The target was a 1,2-dihydroxy-3-keto-5-methylthiopentene dioxygenase homolog from Ascarididae.

Target sequence: MHAWQMERYACGDRRLPHHVFPPKILTPDQLHTLTGVVYYKVDIDDPNALKKRLSKVKSERNVSSSDIFQINSSFPDFEQKLEELYEPVVKDEDSVYLIMEGSAYYDVEKEEDDWIRINVEKGDLLVIPKGLPHRFTVTPKVHVFKNSSFTEKQ

Starting nanobody, numbered sequentially along the chain: QVKLQESGGGLVQPGESLTLSCAVSVRIDNFLLLGWYRQAPGKQREMVASIFFSGNANYLDSVKGRFTVSRDNTKNTVKLQMNSLKPEDTAIYYCNAISIRILEAIEYWGQGTQVTVSS

Folding the sequences together gives this model.
Amino acid sequence: MHAWQMERYACGDRRLPHHVFPPKILTPDQLHTLTGVVYYKVDIDDPNALKKRLSKVKSERNVSSSDIFQINSSFPDFEQKLEELYEPVVKDEDSVYLIMEGSAYYDVEKEEDDWIRINVEKGDLLVIPKGLPHRFTVTPKVHVFKNSSFTEKQ
Amino acid sequence: QVKLQESGGGLVQPGESLTLSCAVSVRIDNFLLLGWYRQAPGKQREMVASIFFSGNANYLDSVKGRFTVSRDNTKNTVKLQMNSLKPEDTAIYYCNAISIRILEAIEYWGQGTQVTVSS
């Protein structure tokens, strides 16, 4: 997982890094302090480590439902779906995302027009707090992206 | 309830091939991992092959190059092609699946199928 300050009013391909110059890279602790976003690394390739890490995250949360999302660059509606997903959303509950395949950007708006871009890949788990505007796109080289999303009890 | 049913085991001579099949009672495109474990008499159960949702596979070193795991999401089946079988491959072979639901990794097991390679 890598996170950075985005340039204001970024132009061109939304799937480029769009970091400020020189780059301002954020640690997981800095990301949490600035935005409330929580990060966990999950060793998704090791079943025992996977179970242990998920059990710890579950003990901290009251998750009531889950869903699986997938997008594939070979599907005819790929570009339309990416455009829809880039529209910022604000949720009334915390959102938990576990990345199972591919890589993506989750952007969070810490202040009006002030975005942090979070690059996630397989084995990354993000918690985006309720009320924090966020948007999604995939990285330029991705062919298939898949995550599990989890919703806390309302 | 998820059910896993193995088939294709049997008695063979060294150097022969077998194909194991695992039928899954639900769609497998949502499982994280599918695979095969084996247990020989007096030994602990060991992972033989696993395959991720993406199609990436991992193998026990002693079977690499001889065994191939595959999945068919349309038929909800997982297969293990076993070539160049050796007496040391004699074991009960178990189908295994892992799903993630509500931040929990859930494991499912089949009943097992016997593979015997005569010495």

All structures and changes in binding came from computation, not experiment.

The first variant, R101L in CDR3, had a negative predicted effect. The binder's R101 had only grazed target S66, yet with leucine the nanobody could not be placed reliably. So slight a contact did not explain the loss, and the starting sequence remained the working design.

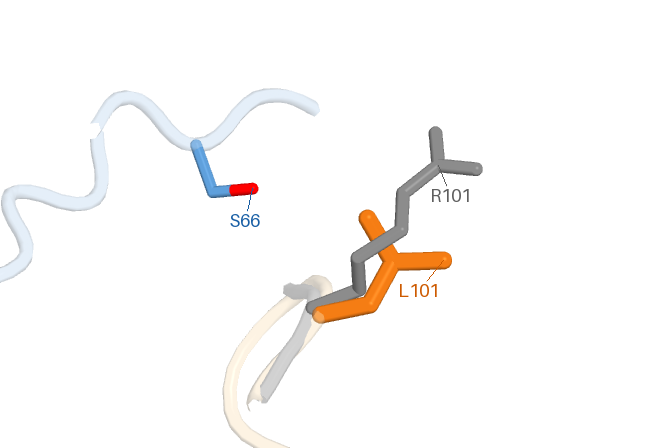
R101L beside target S66, with the old side chain gray, the new one orange and target residues blue. In every panel, a dashed line is a polar contact in that particular model; the text goes by what most predictions agree on, which may be fewer bonds.

For E107R, also in CDR3, the predicted effect was negative. The glutamate had rested against target K51 and formed a salt bridge with it. Arginine gave no dependable binding arrangement, plausibly because it set one positive charge against another.

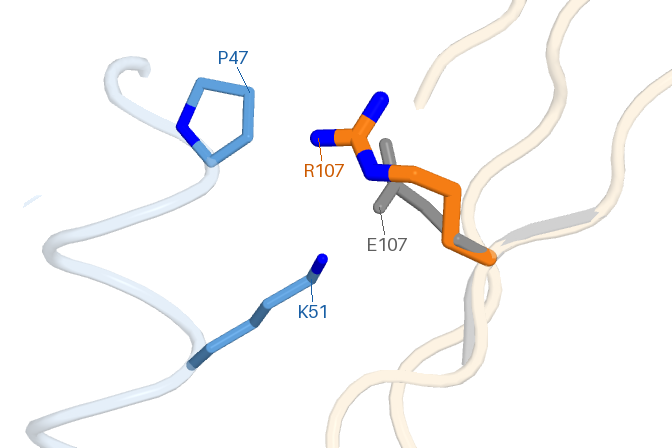
E107R overlaid on the earlier pose, with target P47 and K51.

The replacement L103V gave a negative predicted effect. This CDR3 leucine had nestled among target V57, K58, V63 and F150, a largely hydrophobic patch between helix and strands. With valine the pose became uncertain; the shorter, beta-branched side chain may have filled that space poorly.

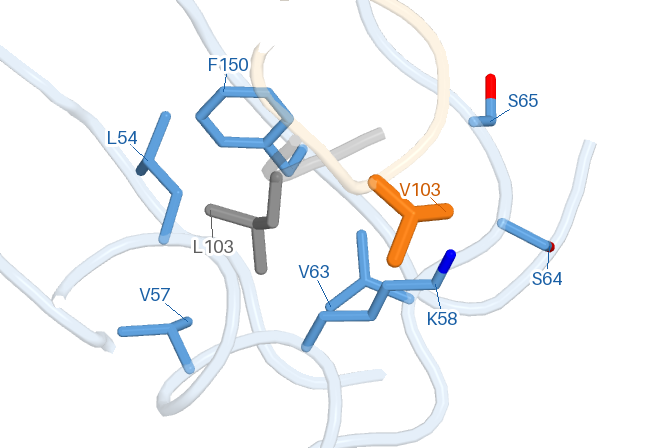
L103V among target L54, V57, K58, V63 and F150.

Two CDR2 replacements, F52H and N58K, together had a positive predicted effect. Where F52 had leaned on target I44, histidine hydrogen-bonded to the backbone of target M100. N58 had lacked a steady partner, whereas the binder's new K58 reached target D45 and formed a salt bridge. Elsewhere, binder N30 gained a hydrogen bond to target K146, and binder I102 met target S65. Either new polar pairing in CDR2 could have helped, and both replacements entered the working design.

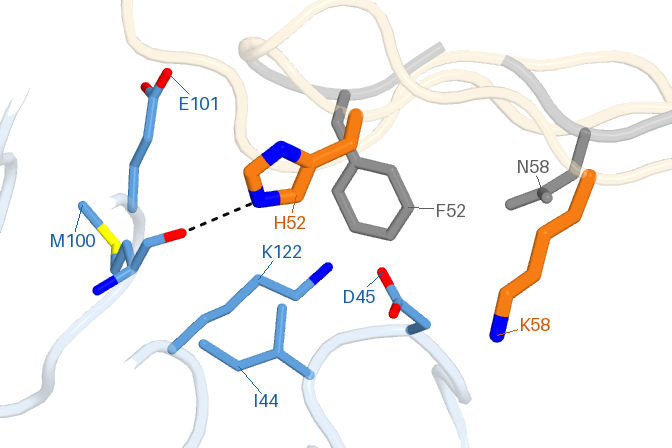
F52H and N58K with target I44, D45, M100, E101 and K122.

When D29R was combined with I100L, the predicted effect was strongly negative. D29 in CDR1 had made a backbone hydrogen bond to target K146, and I100 in CDR3 had lain against target L50, L54 and F150. No reliable complex emerged. Repulsion between arginine and that lysine, or a poorer fit of leucine, could have been responsible.

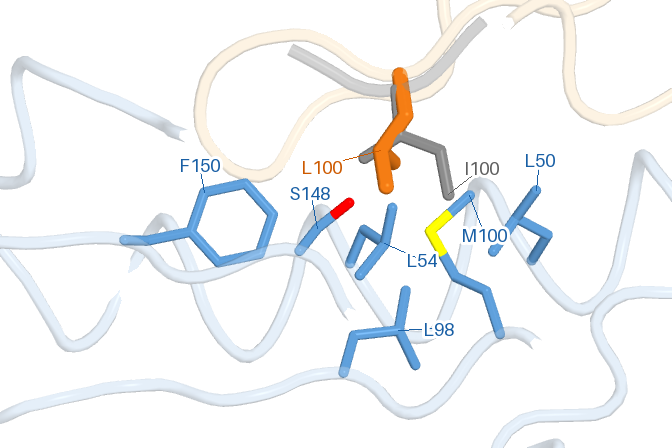
I100L with target L50, L54, L98, M100 and F150.

I100Y with L103N produced a strongly negative predicted effect. Both original side chains had touched target F150 and its hydrophobic neighbours, and the variant could not be positioned with confidence. Tyrosine may have been too bulky, or asparagine too polar, for this surface.

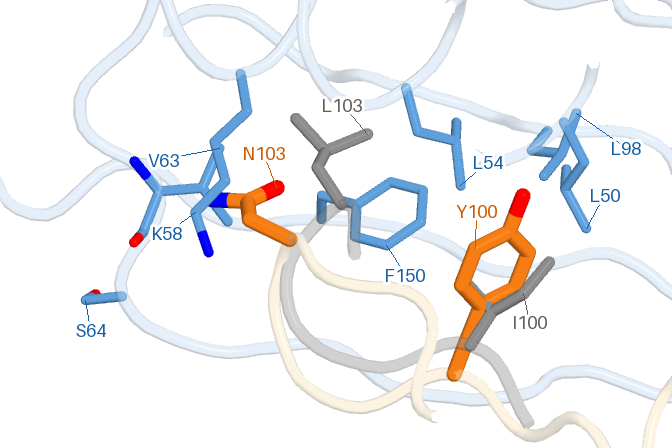
I100Y and L103N overlaid on the earlier pose, with target L50, L54, V63 and F150.

The predicted effect of I102D with L103R was strongly negative. Binder I102 had run along target V63, S64 and S65, with backbone hydrogen bonds to target K58 and S66, while L103 occupied the adjoining patch. The new pose was too uncertain to read, but burying charges in place of these hydrocarbon side chains was probably costly.

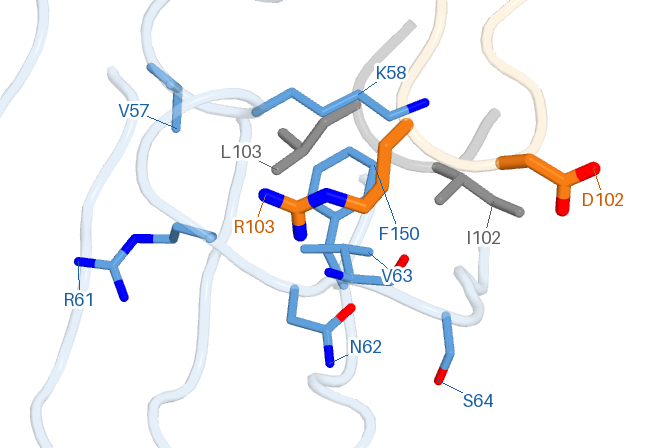
I102D and L103R overlaid on the earlier pose, with target V57, K58, R61, V63 and F150.

Pairing L32V with E107D gave a positive predicted effect. Valine in CDR1 kept the leucine's contacts with target I44 and M100, and aspartate kept the salt bridge to target K51 without the glutamate's packing. Binder S50 now touched target P47, and binder K58 added a salt bridge to target D43 and contact with D46. Three binder-to-target links disappeared: the N30 hydrogen bond to K146, the I102 contact with S65 and the E104 salt bridge to K58. The shorter side chains may have let the nanobody settle differently, and both were carried forward.

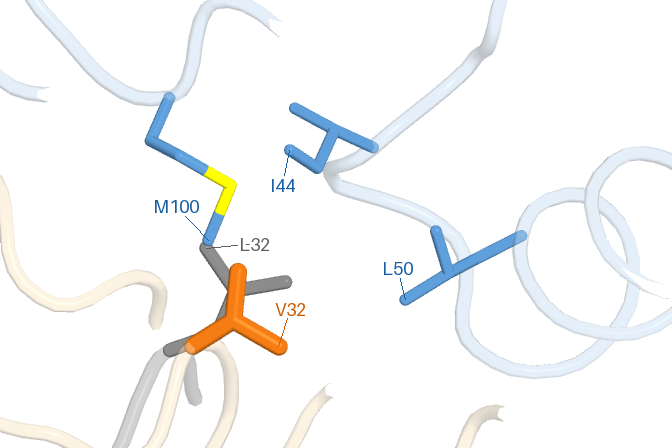
L32V with target I44, L50 and M100.

D107Y followed, and its predicted effect was negative. Tyrosine lay against target K51 and hydrogen-bonded to the backbone of target P47, but the salt bridge was gone, as was the contact of binder K58 with target D46. Together with E107R, this suggested that position 107 needed a negative charge.

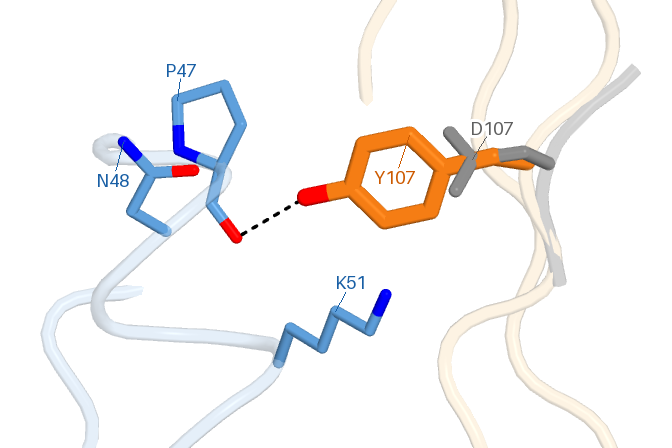
D107Y with target P47, N48 and K51.

For L103G, the predicted effect was strongly negative. Without a side chain, the residue only skimmed the patch that leucine had filled. Binder D29 also lost its hydrogen bond to target K146, and binder I100 parted from target L50. A restored salt bridge from binder E104 to target K58 apparently could not make up for the missing packing.

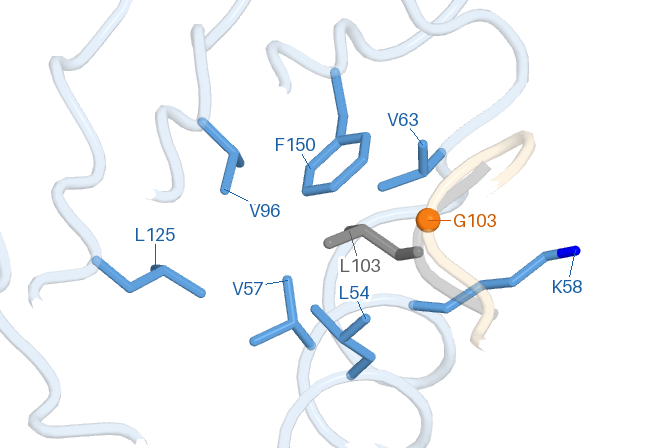
L103G with target L54, V57, K58, V63 and F150.

The replacement I102L had a positive predicted effect. Both backbone hydrogen bonds, to target K58 and S66, survived. Isoleucine had by then been packing only against target V63, whereas leucine also reached S64 and S65. Moving the branch outward seemed to fit this stretch of the target better, and L102 joined the working design.

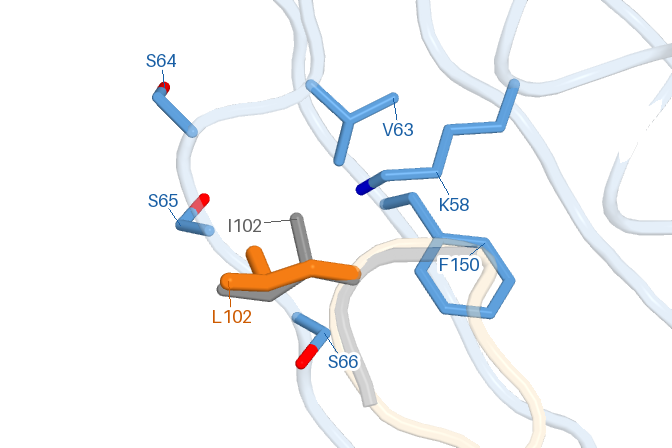
I102L with target K58, V63, S64, S65 and S66.

L33E and K58H together had a strongly negative predicted effect. L33 in CDR1 had touched target D45 and P47, but glutamate kept only P47. Histidine at binder position 58 lost the salt bridge to target D43 and scarcely reached D45. The hydrogen bonds from binder H52 to target M100 and from binder N56 to target D45 also went. Adding an acid while removing a base probably suited this acidic loop poorly.

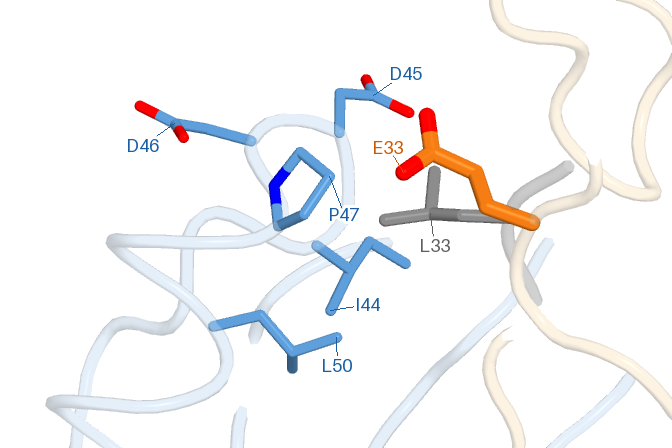
L33E with target I44, D45, D46 and P47.

With F53L and S54D in CDR2, the predicted effect was positive. Leucine retained the phenylalanine's contacts with target M100 and E101 but not K146. Aspartate stayed against target E101, as serine had, and added a salt bridge to target K122, although it lay near the like charge of target D45. Binder N30 regained its hydrogen bond to target K146, and binder H52 settled against target I44 and K122. Both replacements were kept, with their separate contributions unresolved.

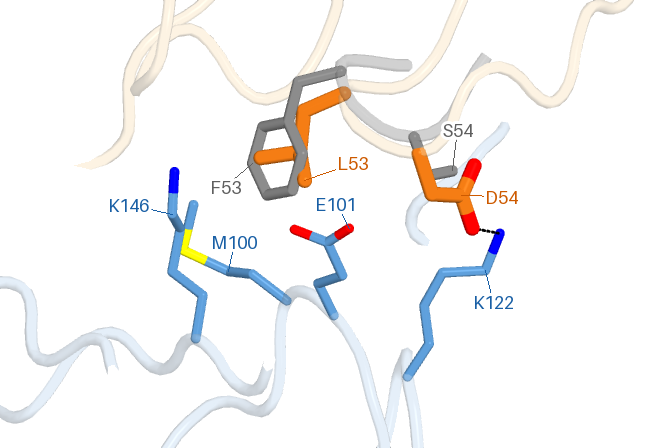
F53L and S54D with target M100, E101, K122 and K146.

D54L alone had a strongly negative predicted effect. Leucine still touched target E101 and K122 but could not form the salt bridge. Binder N30 lost its hold on target I68 and K146, and binder N56 its hydrogen bond to target D45. The aspartate's charge therefore seemed worth more than any repulsion it brought.

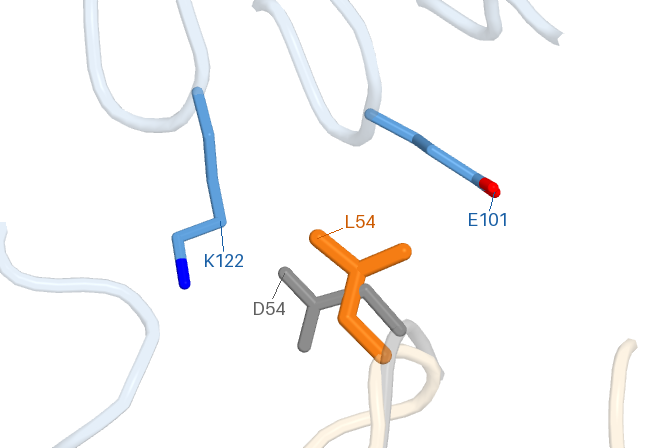
D54L with target E101 and K122.

The variant carrying L33S and L103I showed a negative predicted effect. Serine lost target D45 and only brushed P47. Isoleucine kept the leucine's partners and added target L54 and V96, but binder K58 lost its salt bridge to target D43, and binder A105 left target L50. The cost may have come from position 33, so isoleucine at 103 could not be judged alone.

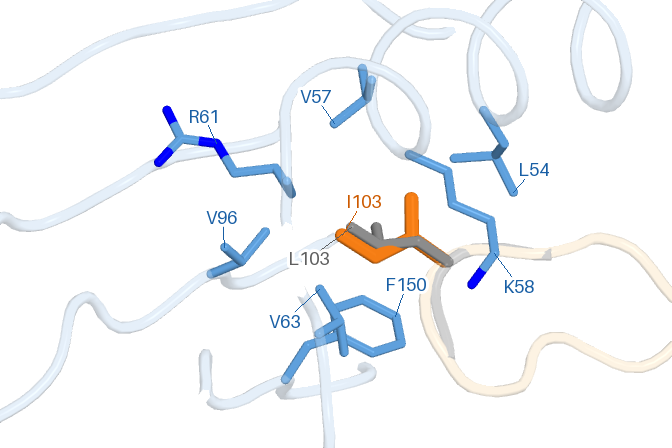
L103I with target L54, V57, K58, V63, V96 and F150.

For L53E with L102R, the predicted effect was negative. Glutamate formed a salt bridge with target K146, but gave up packing against target M100 and sat near the like charge of E101. Arginine preserved the backbone hydrogen bonds while losing target S64 and S65. Binder N30 also lost target I68 and K146, and binder H52 lost target I44. The new ion pair apparently did not repay these losses.

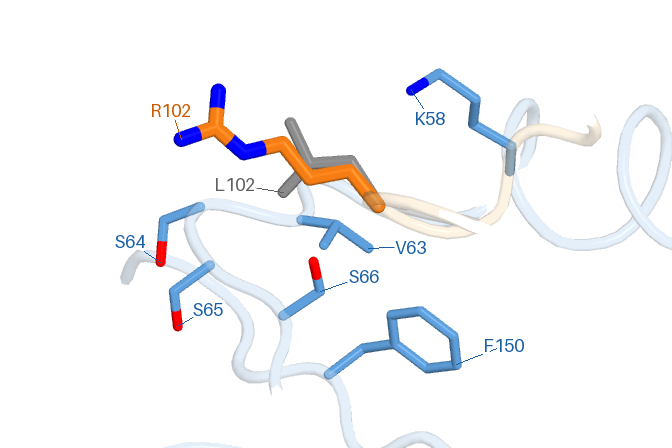
L102R with target K58, V63, S64, S65 and S66.

The best design carried L32V, F52H, F53L, S54D, N58K, I102L and E107D. Their combined predicted effect relative to the start was strongly positive, and the interface was modelled with confidence.

Final sequence: QVKLQESGGGLVQPGESLTLSCAVSVRIDNFVLLGWYRQAPGKQREMVASIHLDGNAKYLDSVKGRFTVSRDNTKNTVKLQMNSLKPEDTAIYYCNAISIRLLEAIDYWGQGTQVTVSS

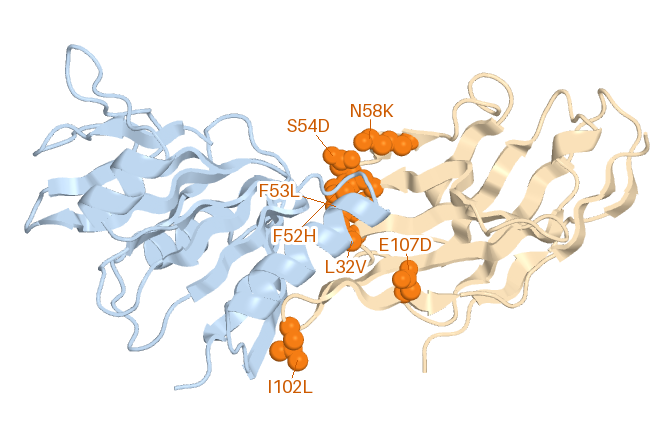
The final complex, with the target pale blue, the binder pale orange and side chains that differ from the start as orange spheres.

Overall, the predictions favored an aliphatic CDR3 core: I100 against target L50, L54 and F150, L103 against target V57, K58, V63 and F150, and L102 along target V63 to S65, held by backbone hydrogen bonds. Around it they favored complementary charges, with an acid at binder 107 for target K51, aspartate at 54 for target K122, and lysine at 58 for target D43 and D45. The evidence for that lysine came only from paired replacements, as did support for a hydrogen-bonding histidine at 52 and hydrophobic side chains at 32, 33, 53 and 100. The predictions argued against shrinking L103, putting charged or polar groups into the CDR3 core, removing the acids at 54 or 107, and facing the target's acidic loop with more negative charge.